# Substitutions in an antibody Fv against IpgE

The target is IpgE, a bacterial chaperone protein. Its binding site consists mostly of strands, whose hydrophobic and aromatic side chains are bordered by acidic residues.

Target sequence: MEDLADVICRALGIPLIDIDDQAIMLDDDVLIYIEKEGDSINLLCPFCALPENINDLIYALSLNYSEKICLATDDEGGNLIARLDLTGINEFEDVYVNTEYYISRVRWLKDEFARRMKGY

Starting antibody Fv: VH: EVQLVESGGGLVQPGRSLRLSCTASGFTFKLYRMDWVRQAPGKGLEWVAEIFNPNGFIHTEYAESVKGRFTISRDDSKSIVYLQMNSLRTEDTALYYCTRAFVTLRNFRFTYAMDVWGKGTTVTVSS VL: DIQMTQSPSSVSASVGDRVTITCRASQSIRSVLNWYQQKPGKAPKLLIYKASTLQSGVPSRFSGSGSGTDFTLTISSLQPEDFASYFCQQSFSNVVTFGGGTKVEME

Predicted complex (target, then binder):
């Protein structure tokens, strides 16, 4: 079986590299981070500053209800972060589909929260 | 080749202003955090300011000794970071380094390490 | 601000010696500590990040250890090019701080 990290590089369309702790710019518009811990791999995207409006925070929490992508904050409370856990996904097509979904979702999140915060 | 080149240092009187520039080349500039670090003659290293703007939103922070007087900014299209230094004091006299810091995100925390340093530009604040 | 206390402030050593430098933080910084080397008239150079991870191109005689508040940089067998000043630096807080430095000199 191909190594999960190598499959992720192929799915992202990047060179085969040691992806742990890497910051990766996709299509000049999305910056993601990769966190590898044992057999687990997470994709992480700080997609906006932590909203000051409580309704935007509630909205962010409501988006967690039925999705694989977890919305959370950094532990200093400066950012909203979108996390996708790729642990245990072994097939290239499954990794590719989940990664494509994640990138599409992150782009939407960036635009959605930018739009909501402009309303001030 | 990864390079950071500082400019704009000089001799100025207390209370005046200077603007430092740091031109970056050889890497994808917007991936990185940029810092200014200064070193007074014969002294240790003192962090001054940082700027990091992941995915288009800007984060800055300043050492207490310069807060309110110094402003860090960056122009990603030109790969330049700036330090605007107002109300300069004699204790601001130092060699000012521009640094590139790579950023990691682990356990919900951003962490940094300054893996590229410029040669510095000297600022002397004297009557 | 997180205070970083480095010791000793200087050490005299000979080529081949084992040199140990310590750094203490005023509060836990987990493992978010970096070590830099600075030779006279030169800019600092990153040696170690995340307390124990060696930067690419740094000789294996350098090692780092510690977590929480107490950290150590070790040079297992000092070489002529290792006579320099060494600085620890925490990046756990938004406000970055450096230790006071340790000068390693030939004696």
């Amino acid at each position: 079986m191909e190594d999960l990290a190598d499959v992720i590089c192929r799915a992202l369309g990047i060179p085969l590299i040691d992806i742990d702790d890497q910051a990766i710019m996709l299509d000049d518009d999305v910056l993601i981070y990769i966190e590898k811990e044992g057999d687990s791999i997470n994709l992480l995207c700080p997609f906006c500053a932590l909203p000051e409006n409580i309704n935007d925070l509630i909205y962010a929490l409501s988006l967690n209800y039925s999705e694989k992508i977890c919305l959370a904050t950094d532990d200093e409370g400066g950012n909203l972060i979108a996390r996708l856990d790729l642990t245990g996904i072994n097939e290239f097509e499954d990794v590719y589909v989940n990664t494509e979904y994640y990138i599409s979702r992150v782009r939407w999140l960036k635009d959605e929260f930018a739009r909501r915060m402009k309303g001030y | 080749e990864v390079q950071l080149v500082e400019s704009g240092g000089g001799l100025v009187q207390p209370g005046r202003s200077l603007r430092l520039s740091c031109t970056a080349s050889g890497f994808t500039f917007k991936l990185y955090r940029m810092d200014w670090v200064r070193q007074a003659p014969g002294k240790g290293l003192e962090w001054v300011a940082e700027i990091f703007n992941p995915n288009g939103f800007i984060h800055t922070e300043y050492a207490e000794s310069v807060k309110g007087r110094f402003t860090i900014s960056r122009d990603d299209s030109k790969s330049i970071v700036y330090l605007q230094m107002n109300s300069l004091r004699t204790e601001d006299t130092a060699l000012y380094y521009c640094t590139r810091a790579f950023v990691t995100l682990r356990n919900f925390r951003f962490t940094y390490a300054m893996d590229v340093w410029g040669k510095g530009t000297t600022v002397t604040v004297s009557s | 601000d997180i205070q970083m206390t480095q010791s000793p402030s200087s050490v005299s050593a000979s080529v081949g010696d084992r040199v140990t430098i310590t750094c203490r933080a005023s509060q836990s910084i987990r493992s978010v500590l970096n070590w830099y080397q600075q030779k006279p008239g030169k800019a600092p150079k990153l040696l170690i990040y995340k307390a124990s991870t060696l930067q690419s191109g740094v000789p294996s005689r350098f090692s780092g250890s510690g977590s929480g508040t107490d950290f150590t940089l070790t040079i297992s067998s000092l070489q002529p090019e290792d006579f320099a000043s060494y600085f620890c630096q925490q990046s756990f807080s938004n406000v970055v701080t450096f230790g006071g430095g340790t000068k390693v000199e030939m004696e």

All structures and binding changes here are computed predictions, not measurements. Numbering is sequential along each chain, and antibody residues are marked heavy-chain or light-chain.

## Heavy-chain Pro54 to Leu

Problem: In CDR-H2, heavy-chain Pro54 rests against target Pro46. What happens when it becomes Leu?

Solution: The substitution is computed to be unfavorable. Leu still meets target Pro46, but nearby contacts rearrange, and heavy-chain Asn55 loses its hydrogen bond to target Lys110. Proline's rigidity may help position this loop. The starting design remains the running best.

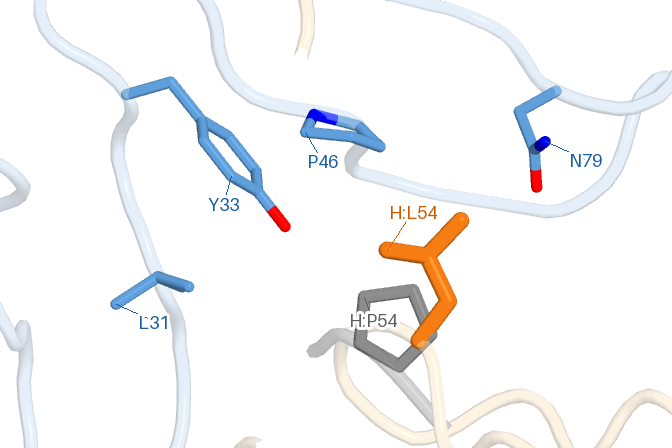
Heavy-chain Pro54 (gray) to Leu (orange), with target Leu31, Tyr33, Pro46 and Asn79 in blue. Each close-up shows one of several predicted models, with close polar atoms joined by dashes; a bond that most other predictions lack is treated as absent in the text.

## Heavy-chain Leu31 to Ile

Problem: Heavy-chain Leu31, in CDR-H1, touches target Ala23 and Met25. Does its isomer Ile behave differently?

Solution: The modelled interaction gets stronger. Ile keeps target Met25 and exchanges Ala23 for target Leu31. Branching nearer the backbone probably fits these larger hydrophobic partners better. Ile joins the running best.

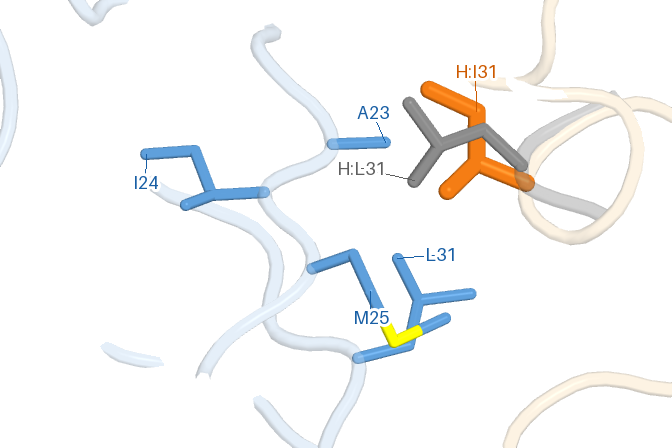
Heavy-chain Leu31 to Ile, with target Ala23, Ile24, Met25 and Leu31.

## Heavy-chain Lys30 to Tyr

Problem: Heavy-chain Lys30 in CDR-H1 lies against target Met25 and holds Asp28 through a salt bridge and a hydrogen bond to its backbone. How does Tyr fare?

Solution: It is predicted to be deleterious and is not kept. Tyr touches target Met25 and hydrogen-bonds to Asp28. The salt bridge disappears, but the cost may instead come from fitting a bulky, rigid ring here.

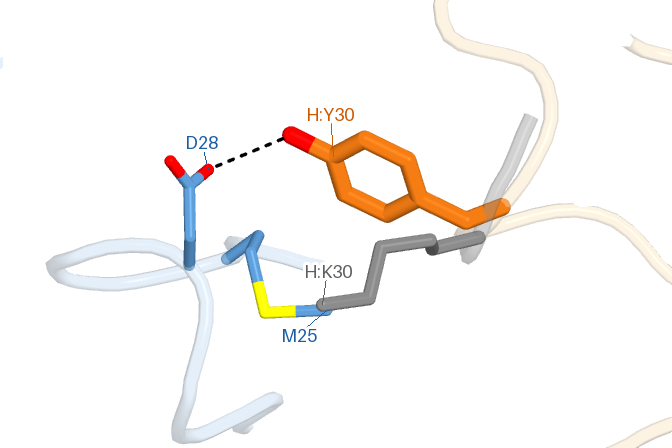
Heavy-chain Lys30 to Tyr, with target Met25 and Asp28.

## Heavy-chain Val103 to Tyr

Problem: In CDR-H3, heavy-chain Val103 sits against target Tyr33. What does replacing it with Tyr do?

Solution: The substitution is predicted to destabilize the complex severely, so Val stays. The mutant cannot be placed reliably on the target, leaving no contacts to interpret. One possibility is that the ring is too large for the space Val occupies.

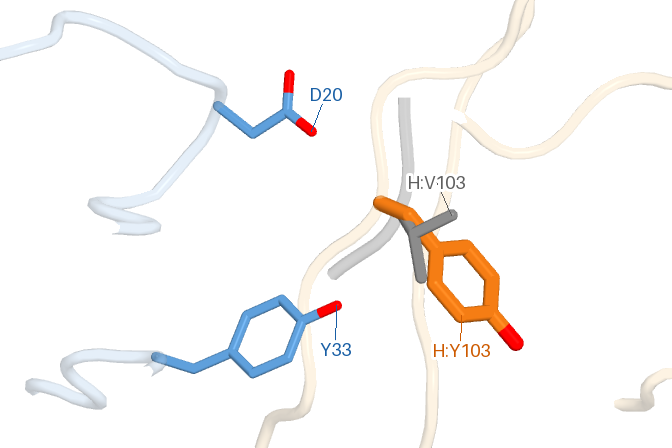
Heavy-chain Val103 to Tyr, with target Asp20 and Tyr33.

## Heavy-chain Ile31 to Tyr and Arg106 to Asp

Problem: Heavy-chain Ile31 contacts target Met25 and Leu31. Heavy-chain Arg106, in CDR-H3, forms salt bridges with target Asp20, Asp21 and Glu37, touches Glu35 and hydrogen-bonds to the Lys36 backbone. What if they become Tyr and Asp, respectively?

Solution: The modelled interaction gets much weaker, and neither substitution is kept. Tyr retains Ile's partners, but Asp only grazes target Glu35. The antibody shifts, and CDR-H3 loses contacts with target Asp21, Asp75 and Ile81. A negative charge among acids is the likely cause, although this mutant does not separate the two substitutions.

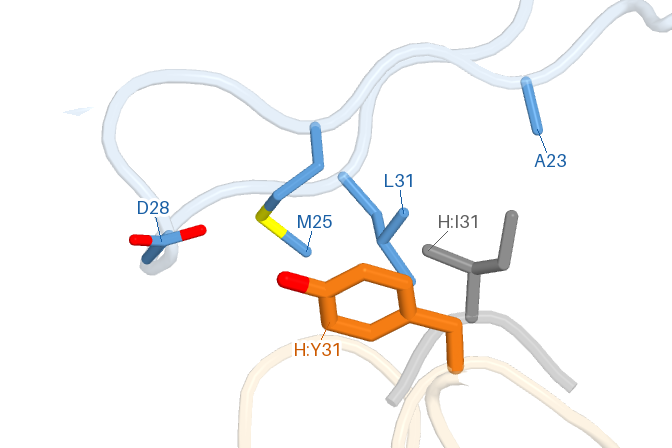
Heavy-chain Ile31 to Tyr, with target Ala23, Met25, Asp28 and Leu31.

## Heavy-chain Arg106 to Pro

Problem: Heavy-chain Arg106 pairs with target Asp20, Asp21 and Glu37. What follows when it alone changes, to Pro?

Solution: Pro is predicted to be highly damaging, and Arg stays. No dependable binding arrangement emerges, so any explanation rests on chemistry: Pro removes the positive charge and may also distort the loop backbone.

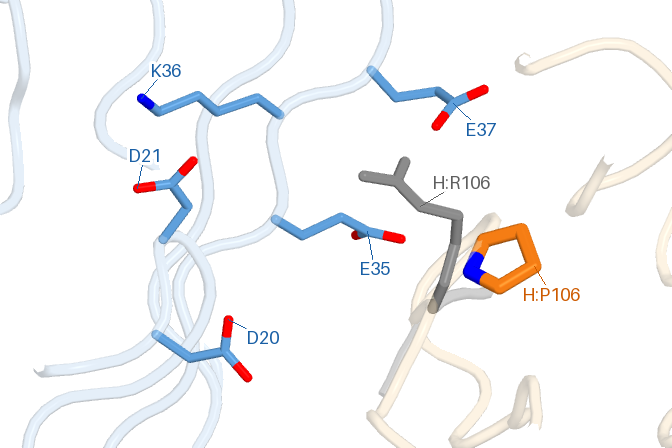
Heavy-chain Arg106 to Pro, with target Asp20, Asp21, Glu35, Lys36 and Glu37.

## Heavy-chain Asn107 to His

Problem: The backbone of heavy-chain Asn107, in CDR-H3, hydrogen-bonds to target Glu35. Does His change the predicted binding?

Solution: His is predicted to be neutral. It preserves the backbone bond and also touches and hydrogen-bonds to target Glu37. That new bond may merely repay the cost of displacing water. The running best keeps Asn.

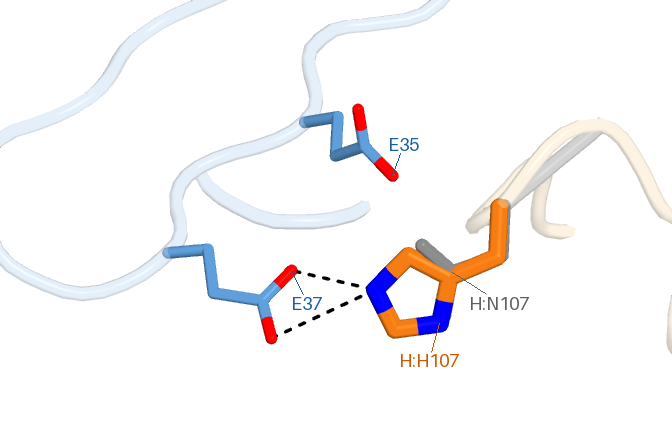
Heavy-chain Asn107 to His, with target Glu35 and Glu37.

## Heavy-chain Phe108 to Arg

Problem: In the running best, heavy-chain Phe108 of CDR-H3 touches target Ala72 and shares a backbone-to-backbone hydrogen bond with Asp75. How does Arg compare?

Solution: Arg is predicted to stabilize the complex and is carried forward. It retains the backbone bond, hydrogen-bonds to the backbone of target Thr73 and lies along Asp74 and Asp75, while heavy-chain Arg106 loses contact with target Glu35. A long, positive hydrogen-bond donor plausibly suits this acidic loop better than a nonpolar ring.

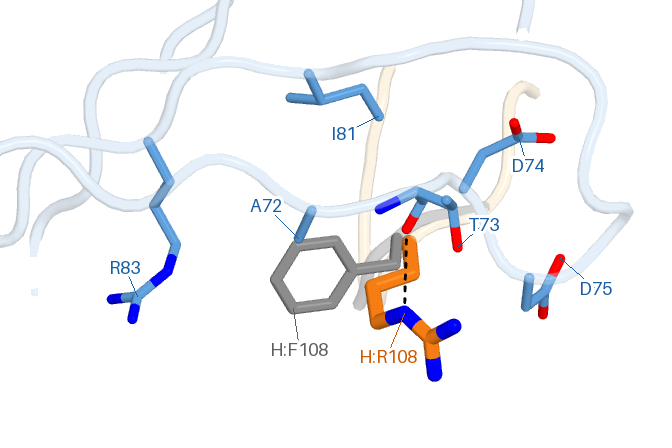
Heavy-chain Phe108 to Arg, with target Ala72, Thr73, Asp74 and Asp75.

## Heavy-chain Thr104 to Ile and light-chain Asn94 to Ser

Problem: Heavy-chain Thr104 in CDR-H3 rests on target Asp21, while light-chain Asn94 in CDR-L3 just brushes target Glu76. What happens with Ile and Ser in their respective places?

Solution: The pair is computed to be favorable, and both enter the running best. Ile still rests on target Asp21, and Ser has only a glancing contact with Glu76. These contacts do not explain the gain, and neither substitution can be credited alone.

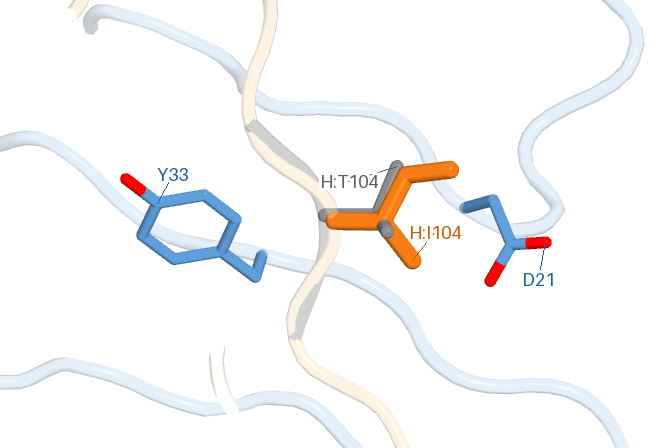
Heavy-chain Thr104 to Ile, with target Asp21 and Tyr33.

## Heavy-chain Arg106 to Tyr

Problem: Heavy-chain Arg106 engages target Asp20, Asp21, Glu37 and the Lys36 backbone. What is the effect of Tyr here?

Solution: It is computed to be strongly unfavorable and is dropped. Tyr finds no stable partner, and its neighbors suffer too: heavy-chain Ile104 leaves target Asp21, heavy-chain Leu105 leaves target Ile81, and heavy-chain Asn107 loses its bond to target Glu35. Arg's salt bridges seem to hold this whole stretch in position.

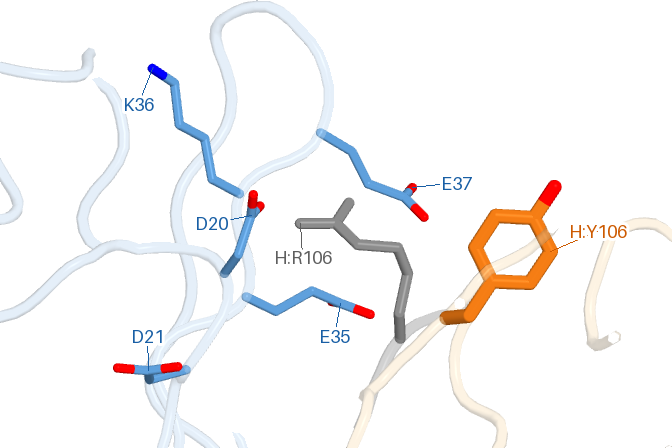
Heavy-chain Arg106 to Tyr, with target Asp20, Asp21, Glu35, Lys36 and Glu37.

## Heavy-chain Ile31 to Lys

Problem: Heavy-chain Ile31 sits against target Met25 and Leu31. How does Lys perform in its place?

Solution: The modelled interaction gets weaker. Lys forms a salt bridge with target Asp21, touches Ala23 and bonds to its backbone, but gives up both of Ile's partners. Hydrophobic packing appears to be worth more here than the new charge pair, and Ile stays.

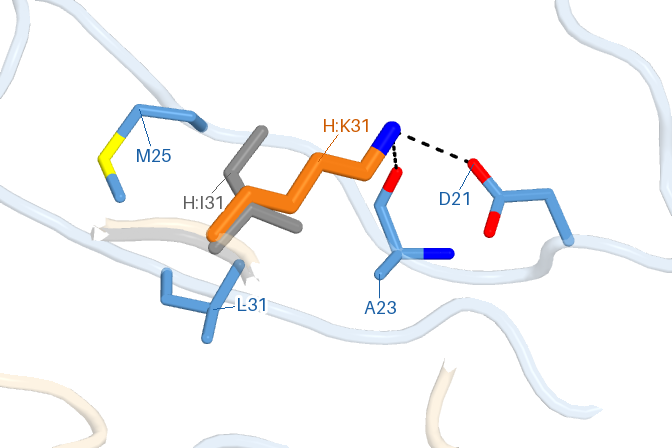
Heavy-chain Ile31 to Lys, with target Asp21, Ala23, Met25 and Leu31.

## Heavy-chain Phe52 to Ser and Arg106 to Val

Problem: Heavy-chain Phe52 in CDR-H2 skims target Tyr33, and heavy-chain Arg106 pairs with target Asp20, Asp21 and Glu37. What if they become Ser and Val, respectively?

Solution: The combination is predicted to be severely deleterious and is not kept. Ser makes no lasting contact, Val scarcely reaches target Glu35, and the antibody shifts, losing contacts at target Asp21, Met25 and Ile81. The missing Arg could account for this, given the earlier single substitutions, but Ser may contribute.

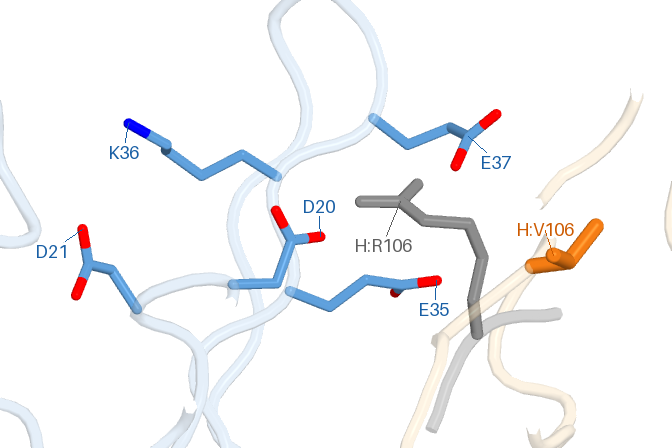
Heavy-chain Arg106 to Val, with target Asp20, Asp21, Glu35, Lys36 and Glu37.

## Heavy-chain Lys30 to Arg

Problem: Heavy-chain Lys30 contacts target Met25 and both the backbone and side chain of Asp28. Does changing it to Arg matter?

Solution: Arg is predicted to be tolerated, with no clear gain, so Lys stays. Arg keeps target Met25 and the Asp28 backbone bond, but lacks the salt bridge and approaches the positive target Lys110. That salt bridge therefore seems to contribute little.

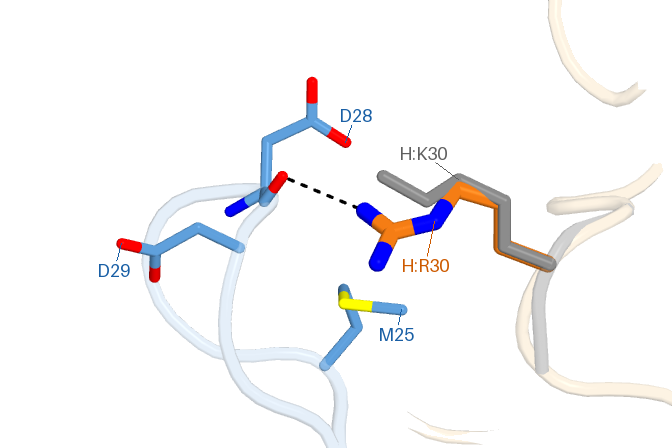
Heavy-chain Lys30 to Arg, with target Met25, Asp28 and Asp29.

## Light-chain Lys50 to Arg

Problem: In CDR-L2, light-chain Lys50 forms a salt bridge with target Asp21. What does Arg do here?

Solution: The modelled interaction stays about the same, although Arg has no consistent target contact. The bridge may be dispensable because heavy-chain Arg106 already pairs with the same aspartate. The running best retains Lys.

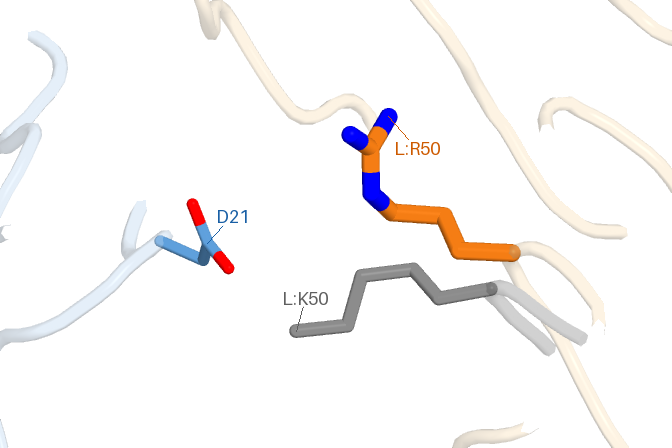
Light-chain Lys50 to Arg, with target Asp21.

## Heavy-chain Arg106 to His

Problem: Heavy-chain Arg106 reaches target Asp20, Asp21, Glu37 and the Lys36 backbone. How does a His mutant compare?

Solution: His is predicted to destabilize the complex, though less severely than Pro or Tyr. It hydrogen-bonds to target Asp21 and leans on Glu35, without salt bridges. Being shorter and mostly uncharged, it probably fills only part of Arg's role. Arg stays.

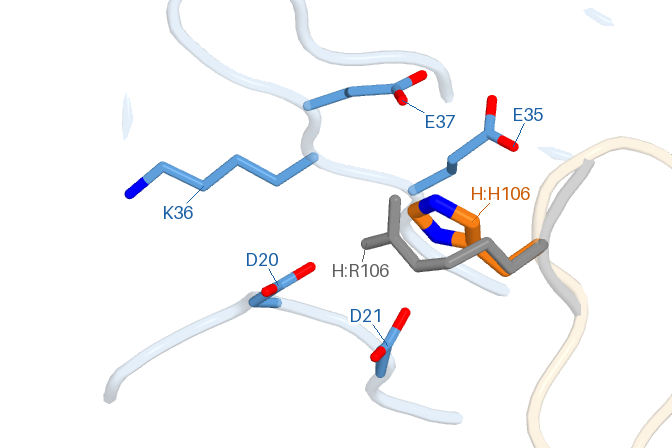
Heavy-chain Arg106 to His, with target Asp20, Asp21, Glu35, Lys36 and Glu37.

## Heavy-chain Lys30 to Val

Problem: Heavy-chain Lys30 lies along target Met25 and bonds to Asp28. What happens with Val?

Solution: Val is predicted to be neutral and is not adopted. It makes only faint contact with target Met25 and none with Asp28, while heavy-chain Asn55 gains a hydrogen bond to target Lys110. Charge seems unnecessary here, suggesting that Tyr's earlier penalty comes from its ring.

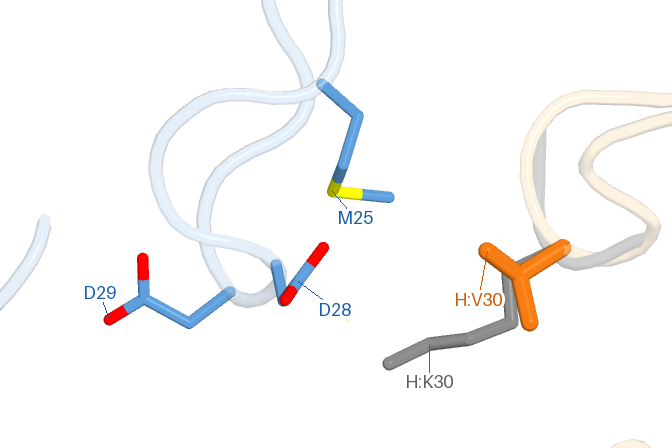
Heavy-chain Lys30 to Val, with target Met25, Asp28 and Asp29.

## Heavy-chain Arg109 to Met

Problem: Heavy-chain Arg109 in CDR-H3 lies against target Asp75 and Glu76, forming salt bridges with them. How does Met fare?

Solution: Met is predicted to be tolerated, with little net change. It holds no persistent target contact, but heavy-chain Arg108 now forms a salt bridge with target Asp75, which may compensate. The running best keeps heavy-chain Arg109.

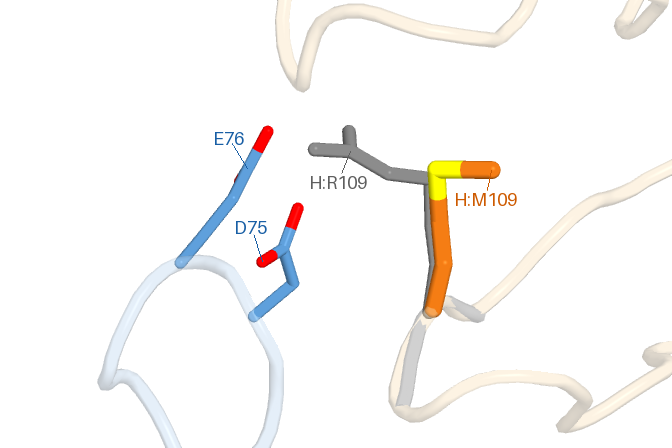
Heavy-chain Arg109 to Met, with target Asp75 and Glu76.

## The overall best design

The best design carries heavy-chain Leu31 to Ile, Thr104 to Ile and Phe108 to Arg, together with light-chain Asn94 to Ser. Its modelled interaction is much stronger than that of the starting design, and its interface is predicted with confidence.

Final sequence: VH: EVQLVESGGGLVQPGRSLRLSCTASGFTFKIYRMDWVRQAPGKGLEWVAEIFNPNGFIHTEYAESVKGRFTISRDDSKSIVYLQMNSLRTEDTALYYCTRAFVILRNRRFTYAMDVWGKGTTVTVSS VL: DIQMTQSPSSVSASVGDRVTITCRASQSIRSVLNWYQQKPGKAPKLLIYKASTLQSGVPSRFSGSGSGTDFTLTISSLQPEDFASYFCQQSFSSVVTFGGGTKVEME

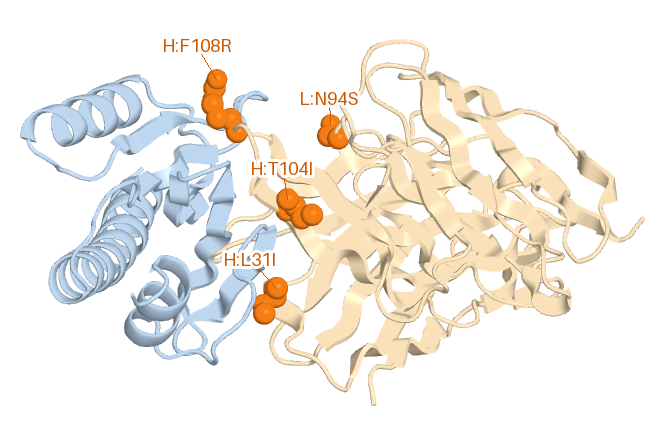
The final complex, with the target pale blue, the antibody pale orange and the side chains that differ from the start as orange spheres.

## What IpgE wants from a binder

The predictions favor a CDR-H3 that combines well-placed positive charge with hydrophobic packing. The clearest preference is for Arg at heavy-chain 106, facing target Asp20, Asp21 and Glu37. Arg is also preferred to Phe at heavy-chain 108, beside target Asp74 and Asp75.

On the hydrophobic surface, the predictions favor heavy-chain Ile31 against target Met25 and Leu31, compact heavy-chain Val103 against target Tyr33, and rigid heavy-chain Pro54 against target Pro46. Heavy-chain Asn55, Phe57, Leu105 and Phe110 also carry modelled contacts, but are untested. Heavy-chain Ile104 and light-chain Ser94 are supported only as a pair.

Not every salt bridge appears essential: those at heavy-chain 30 and 109 and light-chain 50 can each be lost at little predicted cost. On the heavy chain, the predictions argue against Tyr at 30 or 103, Lys at 31, Leu at 54 and every tested replacement of Arg106.